# Editing a minibinder against the phosphocarrier protein HPr

Target, HPr from Clostridia: MKSIIYKVTTPNGIHARPASLLVREINKFKCKSVIKKGEKTVNAKEILAIMSLGIKQGDTITITFYGEDEKEASAAVEKFLKNASASDHIN

Starting binder: SNMEGEYGRRHPERALRLLRRWKAELEREARRGLDEDLAELLAEYDRIEPILKRRVARARARRGEQ

Folding the sequences together gives this model.
């Protein structure tokens, strides 16, 4: 099991484009993945489930990976999130 | 499929409203500059929307709504 703890710093949160690209990145891997915000946990591979979380600036989310490629998935997704946080023009 | 998934089956009306809201966001971004990622995402949303519409219709029929 591998987990990423991420604080959302982008002004618009994890909205349509960044959320869709995040889900696409997670779906490259075979392992299971969940996103937790507060007490809500959803399947991280389902865009509609992530939409339902309503992730905003200042929220902390935990992304967890379970399976044979969990190390690769967590590394790739952490890199994705760092790039999104560093580059507001991706929005 | 994973994109519309279990949430879309359990909450089709809310899922359709959320999808349409986010599709409108992507369309606004595309007006400022369409790229390959936006084009692919819009195509995926267009694929999901009719699936959700059918689920909404089935859910309403099960409740007896006319």
């Amino acid at each position: 099991m591998k987990s990423i703890i991420y604080k959302v710093t982008t002004p618009n949160g994890i909205h349509a484009r960044p959320a869709s690209l995040l889900v696409r990145e997670i779906n490259k891997f075979k392992c299971k993945s969940v996103i937790k915000k507060g007490e809500k946990t959803v399947n991280a591979k389902e865009i509609l489930a992530i939409m339902s979380l309503g992730i905003k600036q200042g929220d902390t989310i935990t992304i967890t990976f379970y399976g044979e490629d969990e190390k690769e998935a967590s590394a790739a997704v952490e890199k994705f999130l760092k790039n999104a946080s560093a580059s507001d023009h991706i929005n | 499929s994973n994109m519309e998934g279990e949430y879309g089956r359990r909450h089709p009306e809310r899922a359709l409203r959320l999808l349409r809201r986010w599709k409108a966001e992507l369309e606004r971004e595309a007006r400022r500059g369409l790229d390959e990622d936006l084009a692919e995402l819009l195509a995926e949303y267009d694929r999901i929307e009719p699936i959700l519409k059918r689920r909404v219709a089935r859910a309403r029929a099960r409740r007896g709504e006319q």

All structures and outcomes below were computed predictions, and none was measured at the bench.

## Candidate 1: Y7T/D35E

With Y7T/D35E, predicted binding was much weaker than for the starting design. Binder Y7 had lain against target L48, A49 and S52, while binder D35 formed a salt bridge with target R17. Threonine probably could not cover the same patch, but the complex was not modelled reliably enough to read new contacts or blame either edit.

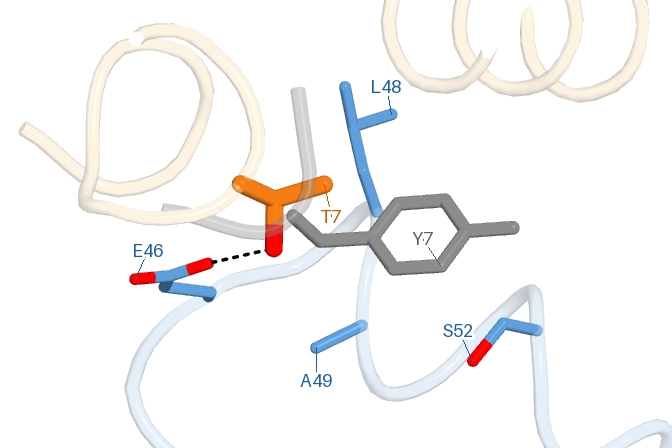
Binder edit Y7T, with the old side chain in gray, the new one in orange, and target E46, L48, A49 and S52 in blue. Dashes in these pictures mark polar contacts in a single prediction; the text follows the consensus of the predictions, so the two can differ.

## Candidate 2: E29I/L38E

E29I/L38E underperformed the parent sequence by a wide margin in silico. Both original residues had touched target R17, with E29 also pairing with its charge. The new arrangement was too uncertain to interpret, though losing a salt bridge and putting a carboxylate in a leucine's place could both have been costly.

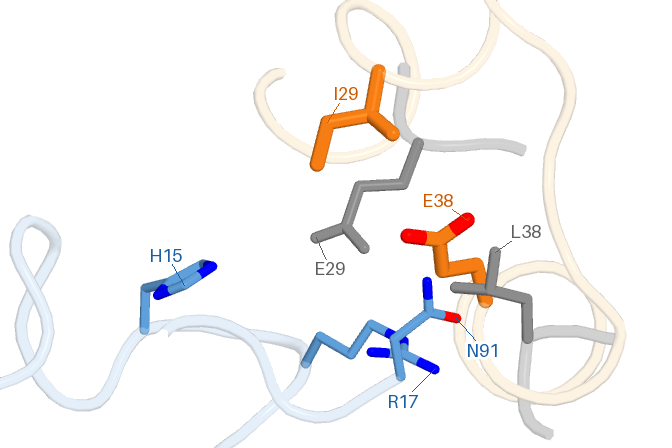
Binder edits E29I/L38E beside target H15, R17 and N91.

## Candidate 3: W22I

W22I strengthened the modelled interaction and entered the parent sequence. The tryptophan had spanned target H15, A16, A19, I47 and M51, whereas isoleucine reached only A16 and M51. Binder Y45 shifted from target M51 to I47, and binder A15 and L18 lost packing against target L48 and M51, respectively. Since a smaller footprint did better, the bulky indole may have fitted awkwardly.

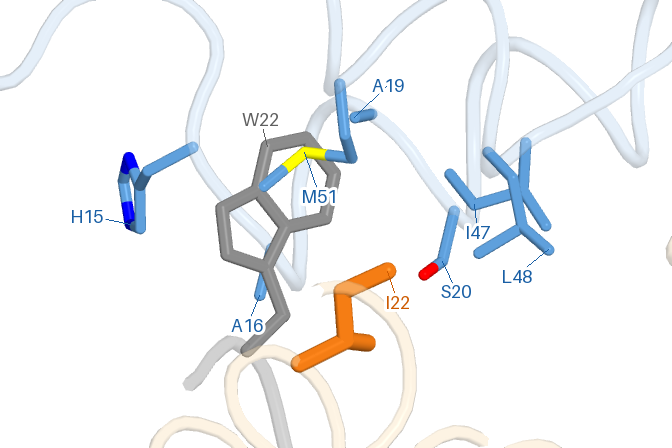
Binder edit W22I among target residues including H15, A16, I47 and M51.

## Candidate 4: L26F/E29D

The pair L26F/E29D was computed to be unfavorable. Binder F26 met target A16 and R17 as leucine had. Binder D29 kept the salt bridge to R17, but neither it nor binder L38 still packed against that arginine, so looser packing there may explain the decline.

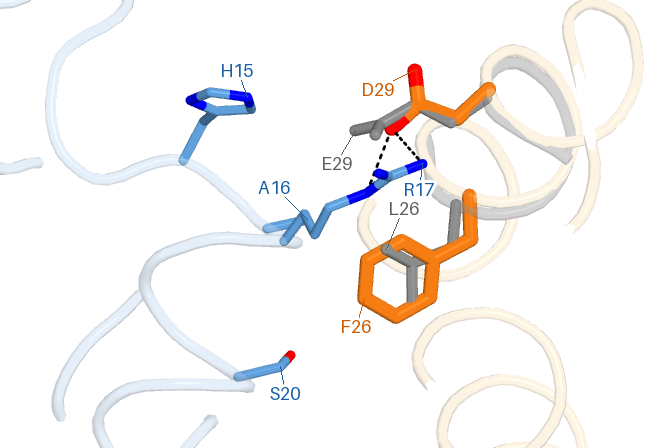
Binder edits L26F/E29D with target H15, A16, R17 and S20.

## Candidate 5: E29D

On its own, E29D left predicted binding about the same and was not kept. The shorter acid lost its salt bridge and only grazed target R17, while binder L18 regained target M51. That bridge thus looked dispensable, and L26F became the likelier problem in candidate 4.

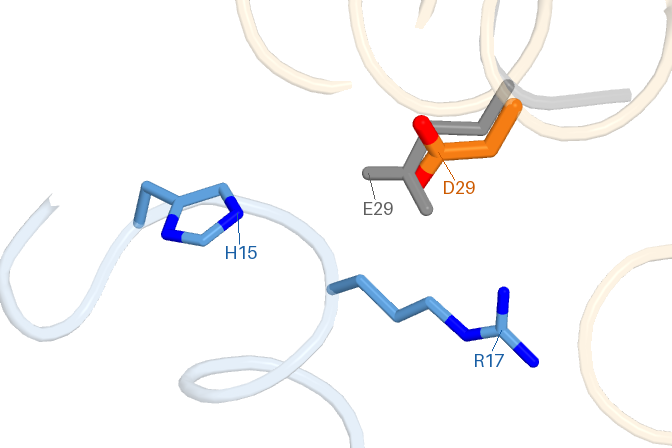
Binder edit E29D near target H15 and R17.

## Candidate 6: A15G

A15G was predicted to stabilize the complex and was carried forward. Alanine and glycine alike made only marginal contact with target L48 from the binder's second helix. The contacts did not explain the gain, and glycine usually makes a helix less stable.

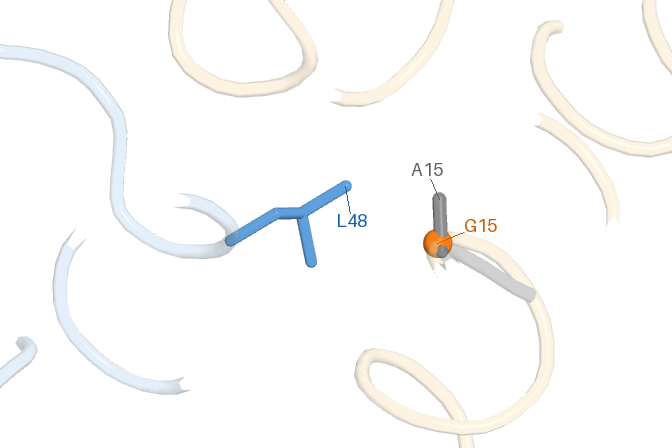
Binder edit A15G next to target L48.

## Candidate 7: E29D/L41F

E29D/L41F outperformed the parent sequence in silico and replaced it. On the binder's third helix, L41 had touched target S20 and L21, and phenylalanine extended that contact to R24. Binder D29 gave up its salt bridge, merely brushing target R17 and N91. Because E29D alone had been neutral earlier, the gain probably came from the ring, whose flat face suits both leucine and the long arginine side chain.

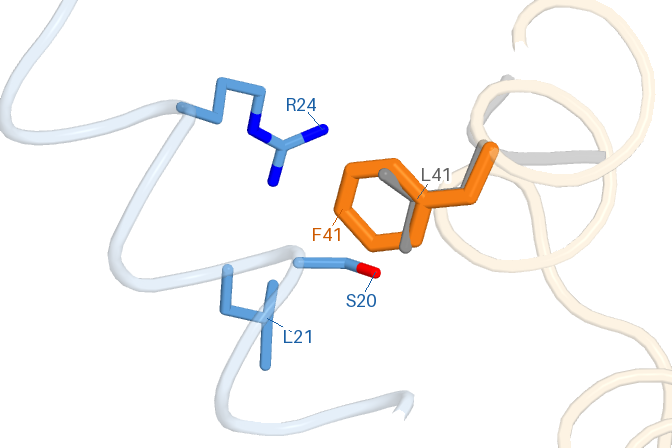
Binder edit L41F with target S20, L21 and R24.

## Candidate 8: L19V/I48M

Predicted binding grew stronger with L19V/I48M, and both edits were kept. Binder V19 largely withdrew from target L48, but binder M48 reached that leucine where isoleucine had made no lasting contact. Binder L18 also closed in on it. Flexible methionine plausibly completed a hydrophobic pocket around target L48, although neither edit was tested alone.

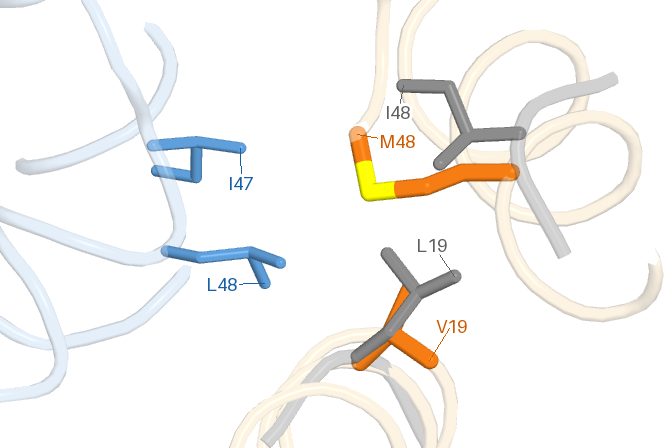
Binder edits L19V/I48M around target I47 and L48.

## Candidate 9: D37P/F41L

D37P/F41L weakened the modelled interaction. Proline removed binder D37's salt bridge to target R24 and scarcely reached that residue. Binder L41 still touched target S20, L21 and R24, and binder V19 gained packing against target L48. The lost charge pair, the lost ring or both could have been responsible.

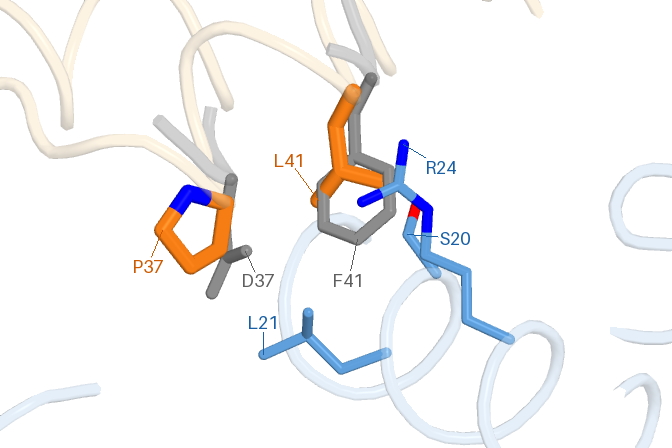
Binder edits D37P/F41L facing target S20, L21 and R24.

## Candidate 10: I22F/F41L

I22F/F41L was predicted to destabilize the complex severely. Binder F22 added target I47 and L48 to its A16 and M51 contacts, while binder L18 lost target L48. Binder L41 kept the ring's partners, and a new salt bridge from binder E44 to target R24 did not rescue the design. Crowding at position 22 would agree with the tryptophan result, but F41L may have shared the blame.

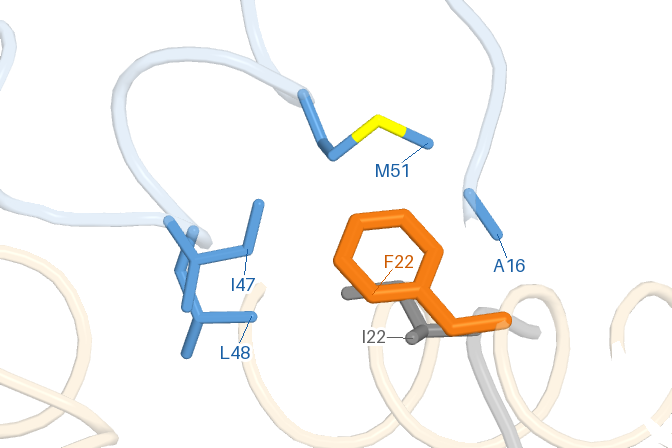
Binder edit I22F against target A16, I47, L48 and M51.

## Candidate 11: E6N/D37R

In silico, E6N/D37R underperformed the parent sequence. Binder N6 preserved the backbone hydrogen bond with target E46. Binder R37 lay against target L21 and R24, replacing a salt bridge with two neighboring positive charges. Repulsion seemed the likeliest cause, although binder L52 also lost target L48, and binder M3 picked up target V23 and I47.

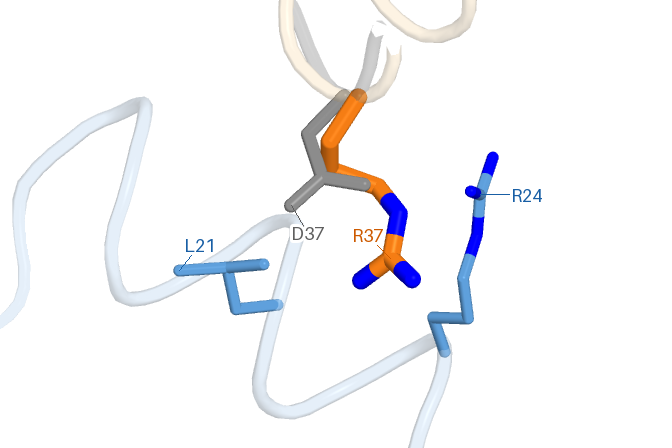
Binder edit D37R alongside target L21 and R24.

## Candidate 12: L18I/D29E

L18I/D29E made no appreciable difference to predicted binding, so the parent sequence stayed. Binder I18 covered target L48, M51 and S52 just as leucine had. Binder E29 restored the packing and salt bridge with target R17, again suggesting that this particular charge pair mattered little.

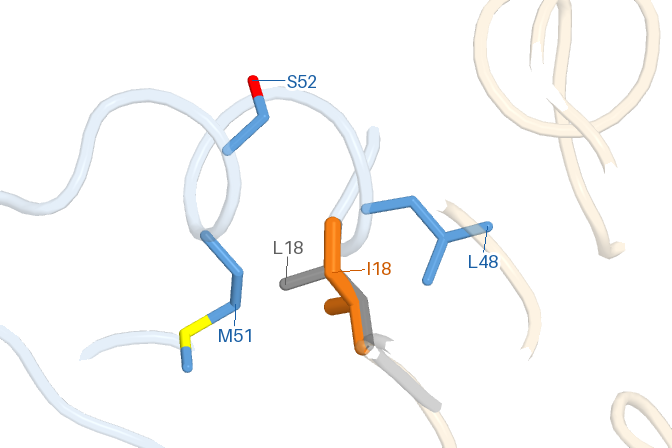
Binder edit L18I with target L48, M51 and S52.

## Candidate 13: E25L/L52Y

The modelled interaction became far weaker with E25L/L52Y. Binder L25 still touched target A16 but could not reproduce glutamate's hydrogen bond to its backbone. Binder Y52 remained against target L48, now joined by binder V19. Either the missing hydrogen bond or a bulky, partly polar ring in that hydrophobic cluster could account for the drop.

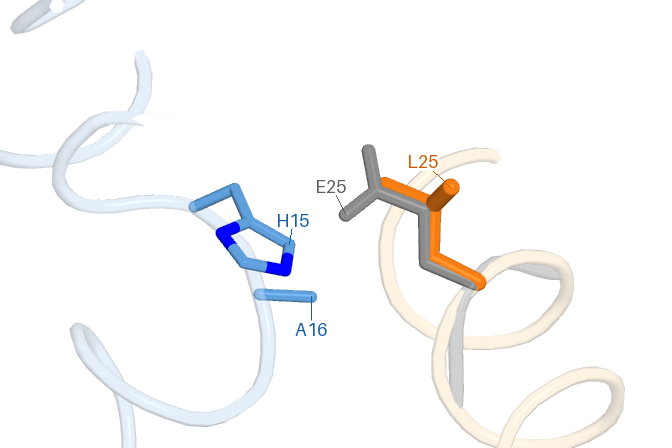
Binder edit E25L near target H15 and A16.

## Candidate 14: Y7V/L52I

Y7V/L52I was computed to be unfavorable. Binder V7 retained target L48 and A49 but lost S52 and the backbone hydrogen bond with E46. Binder I52 hardly reached target L48, and binder L18 lost target S52. Thinner coverage of this patch apparently outweighed a new hydrogen bond from binder R21 to the backbone of target M51.

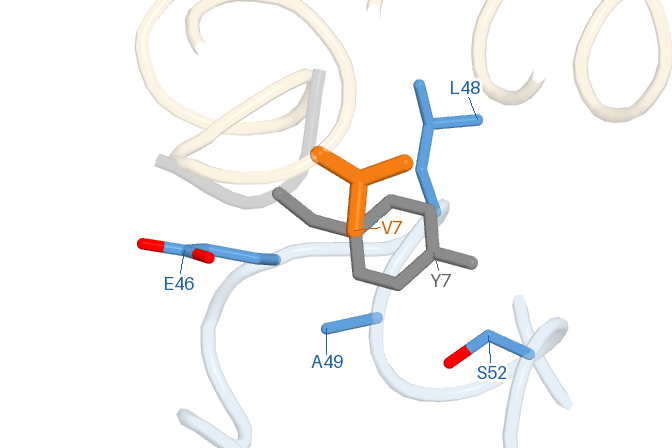
Binder edit Y7V beside target E46, L48, A49 and S52.

## Candidate 15: Y7F/V19L

Y7F/V19L roughly matched the parent sequence in silico and was not adopted. Binder F7 kept all of tyrosine's contacts, including the backbone hydrogen bond with target E46, suggesting that the ring mattered more than the hydroxyl. Binder L19 regained target L48 as binder L18 let go of it.

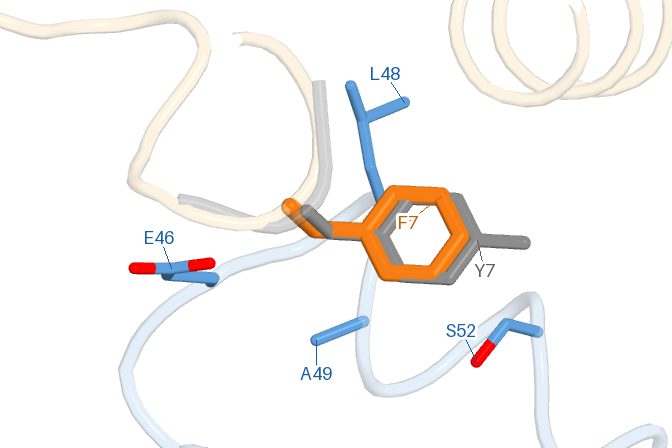
Binder edit Y7F with target E46, L48, A49 and S52.

## Candidate 16: V19W

The single edit V19W made predicted binding much weaker. Like valine, tryptophan only skimmed target L48, and binder D37 gained contact with target L21. These contacts did not account for the loss; perhaps the indole was hard to accommodate within the binder itself.

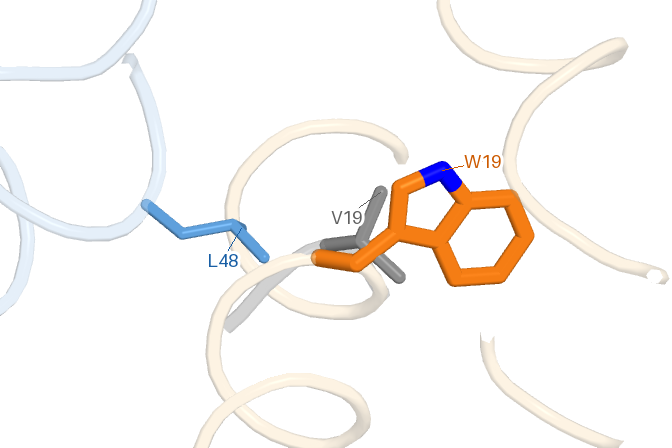
Binder edit V19W next to target L48.

## Candidate 17: V19L/I51V

With V19L/I51V, the modelled interaction was essentially unchanged, and the parent sequence was retained. Binder L19 again took over target L48 from binder L18, apparently an even trade. Neither isoleucine nor valine at binder position 51 touched the target consistently.

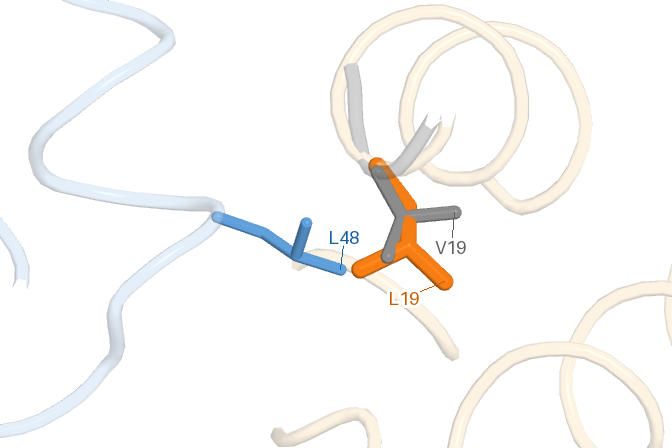
Binder edit V19L near target L48.

## Candidate 18: M48I/R55L

M48I/R55L was computed to be highly unfavorable. Binder I48 lost methionine's contact with target L48, and binder F41 came away from target S20, L21 and R24. New contacts from binder I22 to target I47 and binder D37 to target R17 did not compensate. This fitted a useful role for methionine, but R55L could have acted through the binder's fold, even though neither residue at 55 steadily touched the target.

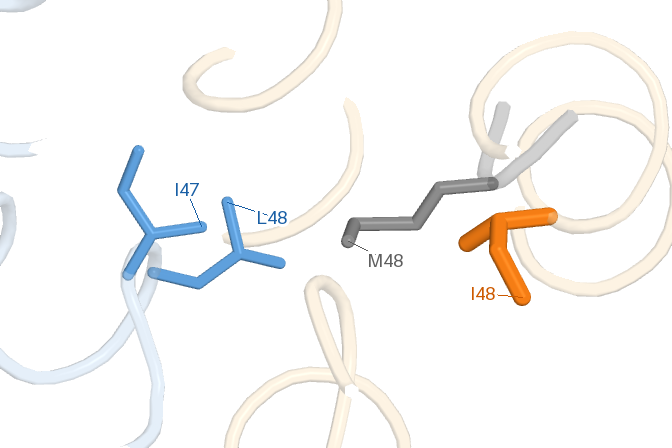
Binder edit M48I with target I47 and L48.

## The final design and what HPr favors

The best design was candidate 8, which carried A15G/L19V/W22I/E29D/L41F/I48M. It far outperformed the starting binder in silico, with a confidently modelled interface.

Final binder: SNMEGEYGRRHPERGLRLVRRIKAELERDARRGLDEDLAEFLAEYDRMEPILKRRVARARARRGEQ

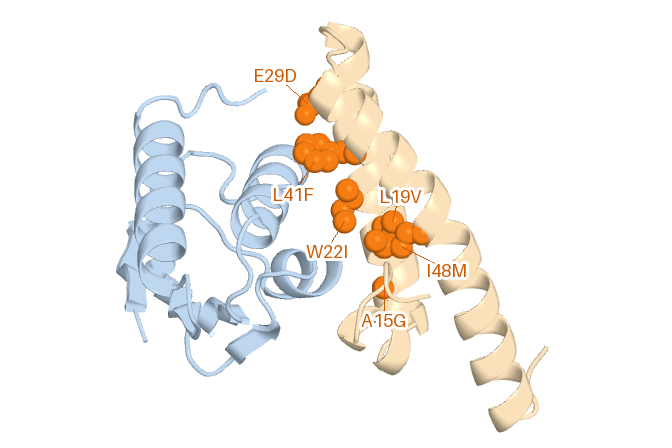
The final complex, with HPr in pale blue, the binder in pale orange, and side chains changed from the start as orange spheres.

The predictions favored a hydrophobic enclosure for target L48, built from an aromatic ring at binder position 7, leucine or isoleucine at 18, methionine at 48 and leucine at 52. Nearby on the binder, they preferred isoleucine at 22 against target A16 and M51, accepted valine or leucine at 19, and favored glycine at 15 for unclear reasons.

Along the target helix running from A16 to R24, the favored design combined packing with polar anchors. Binder L26 and L38 flanked target R17, and binder F41 covered target S20, L21 and R24. The binder acids D35 and D37 paired with target R17 and R24, respectively, while binder E25 hydrogen-bonded to the target A16 backbone and binder Y45 to target S20. Either acid served at binder position 29.

The clearest thing to avoid in the binder was tryptophan at 19 or 22. Paired edits argued more tentatively against rings at 22, 26 or 52, small branched residues at 7, positive charge at 37, and giving up E25 or M48.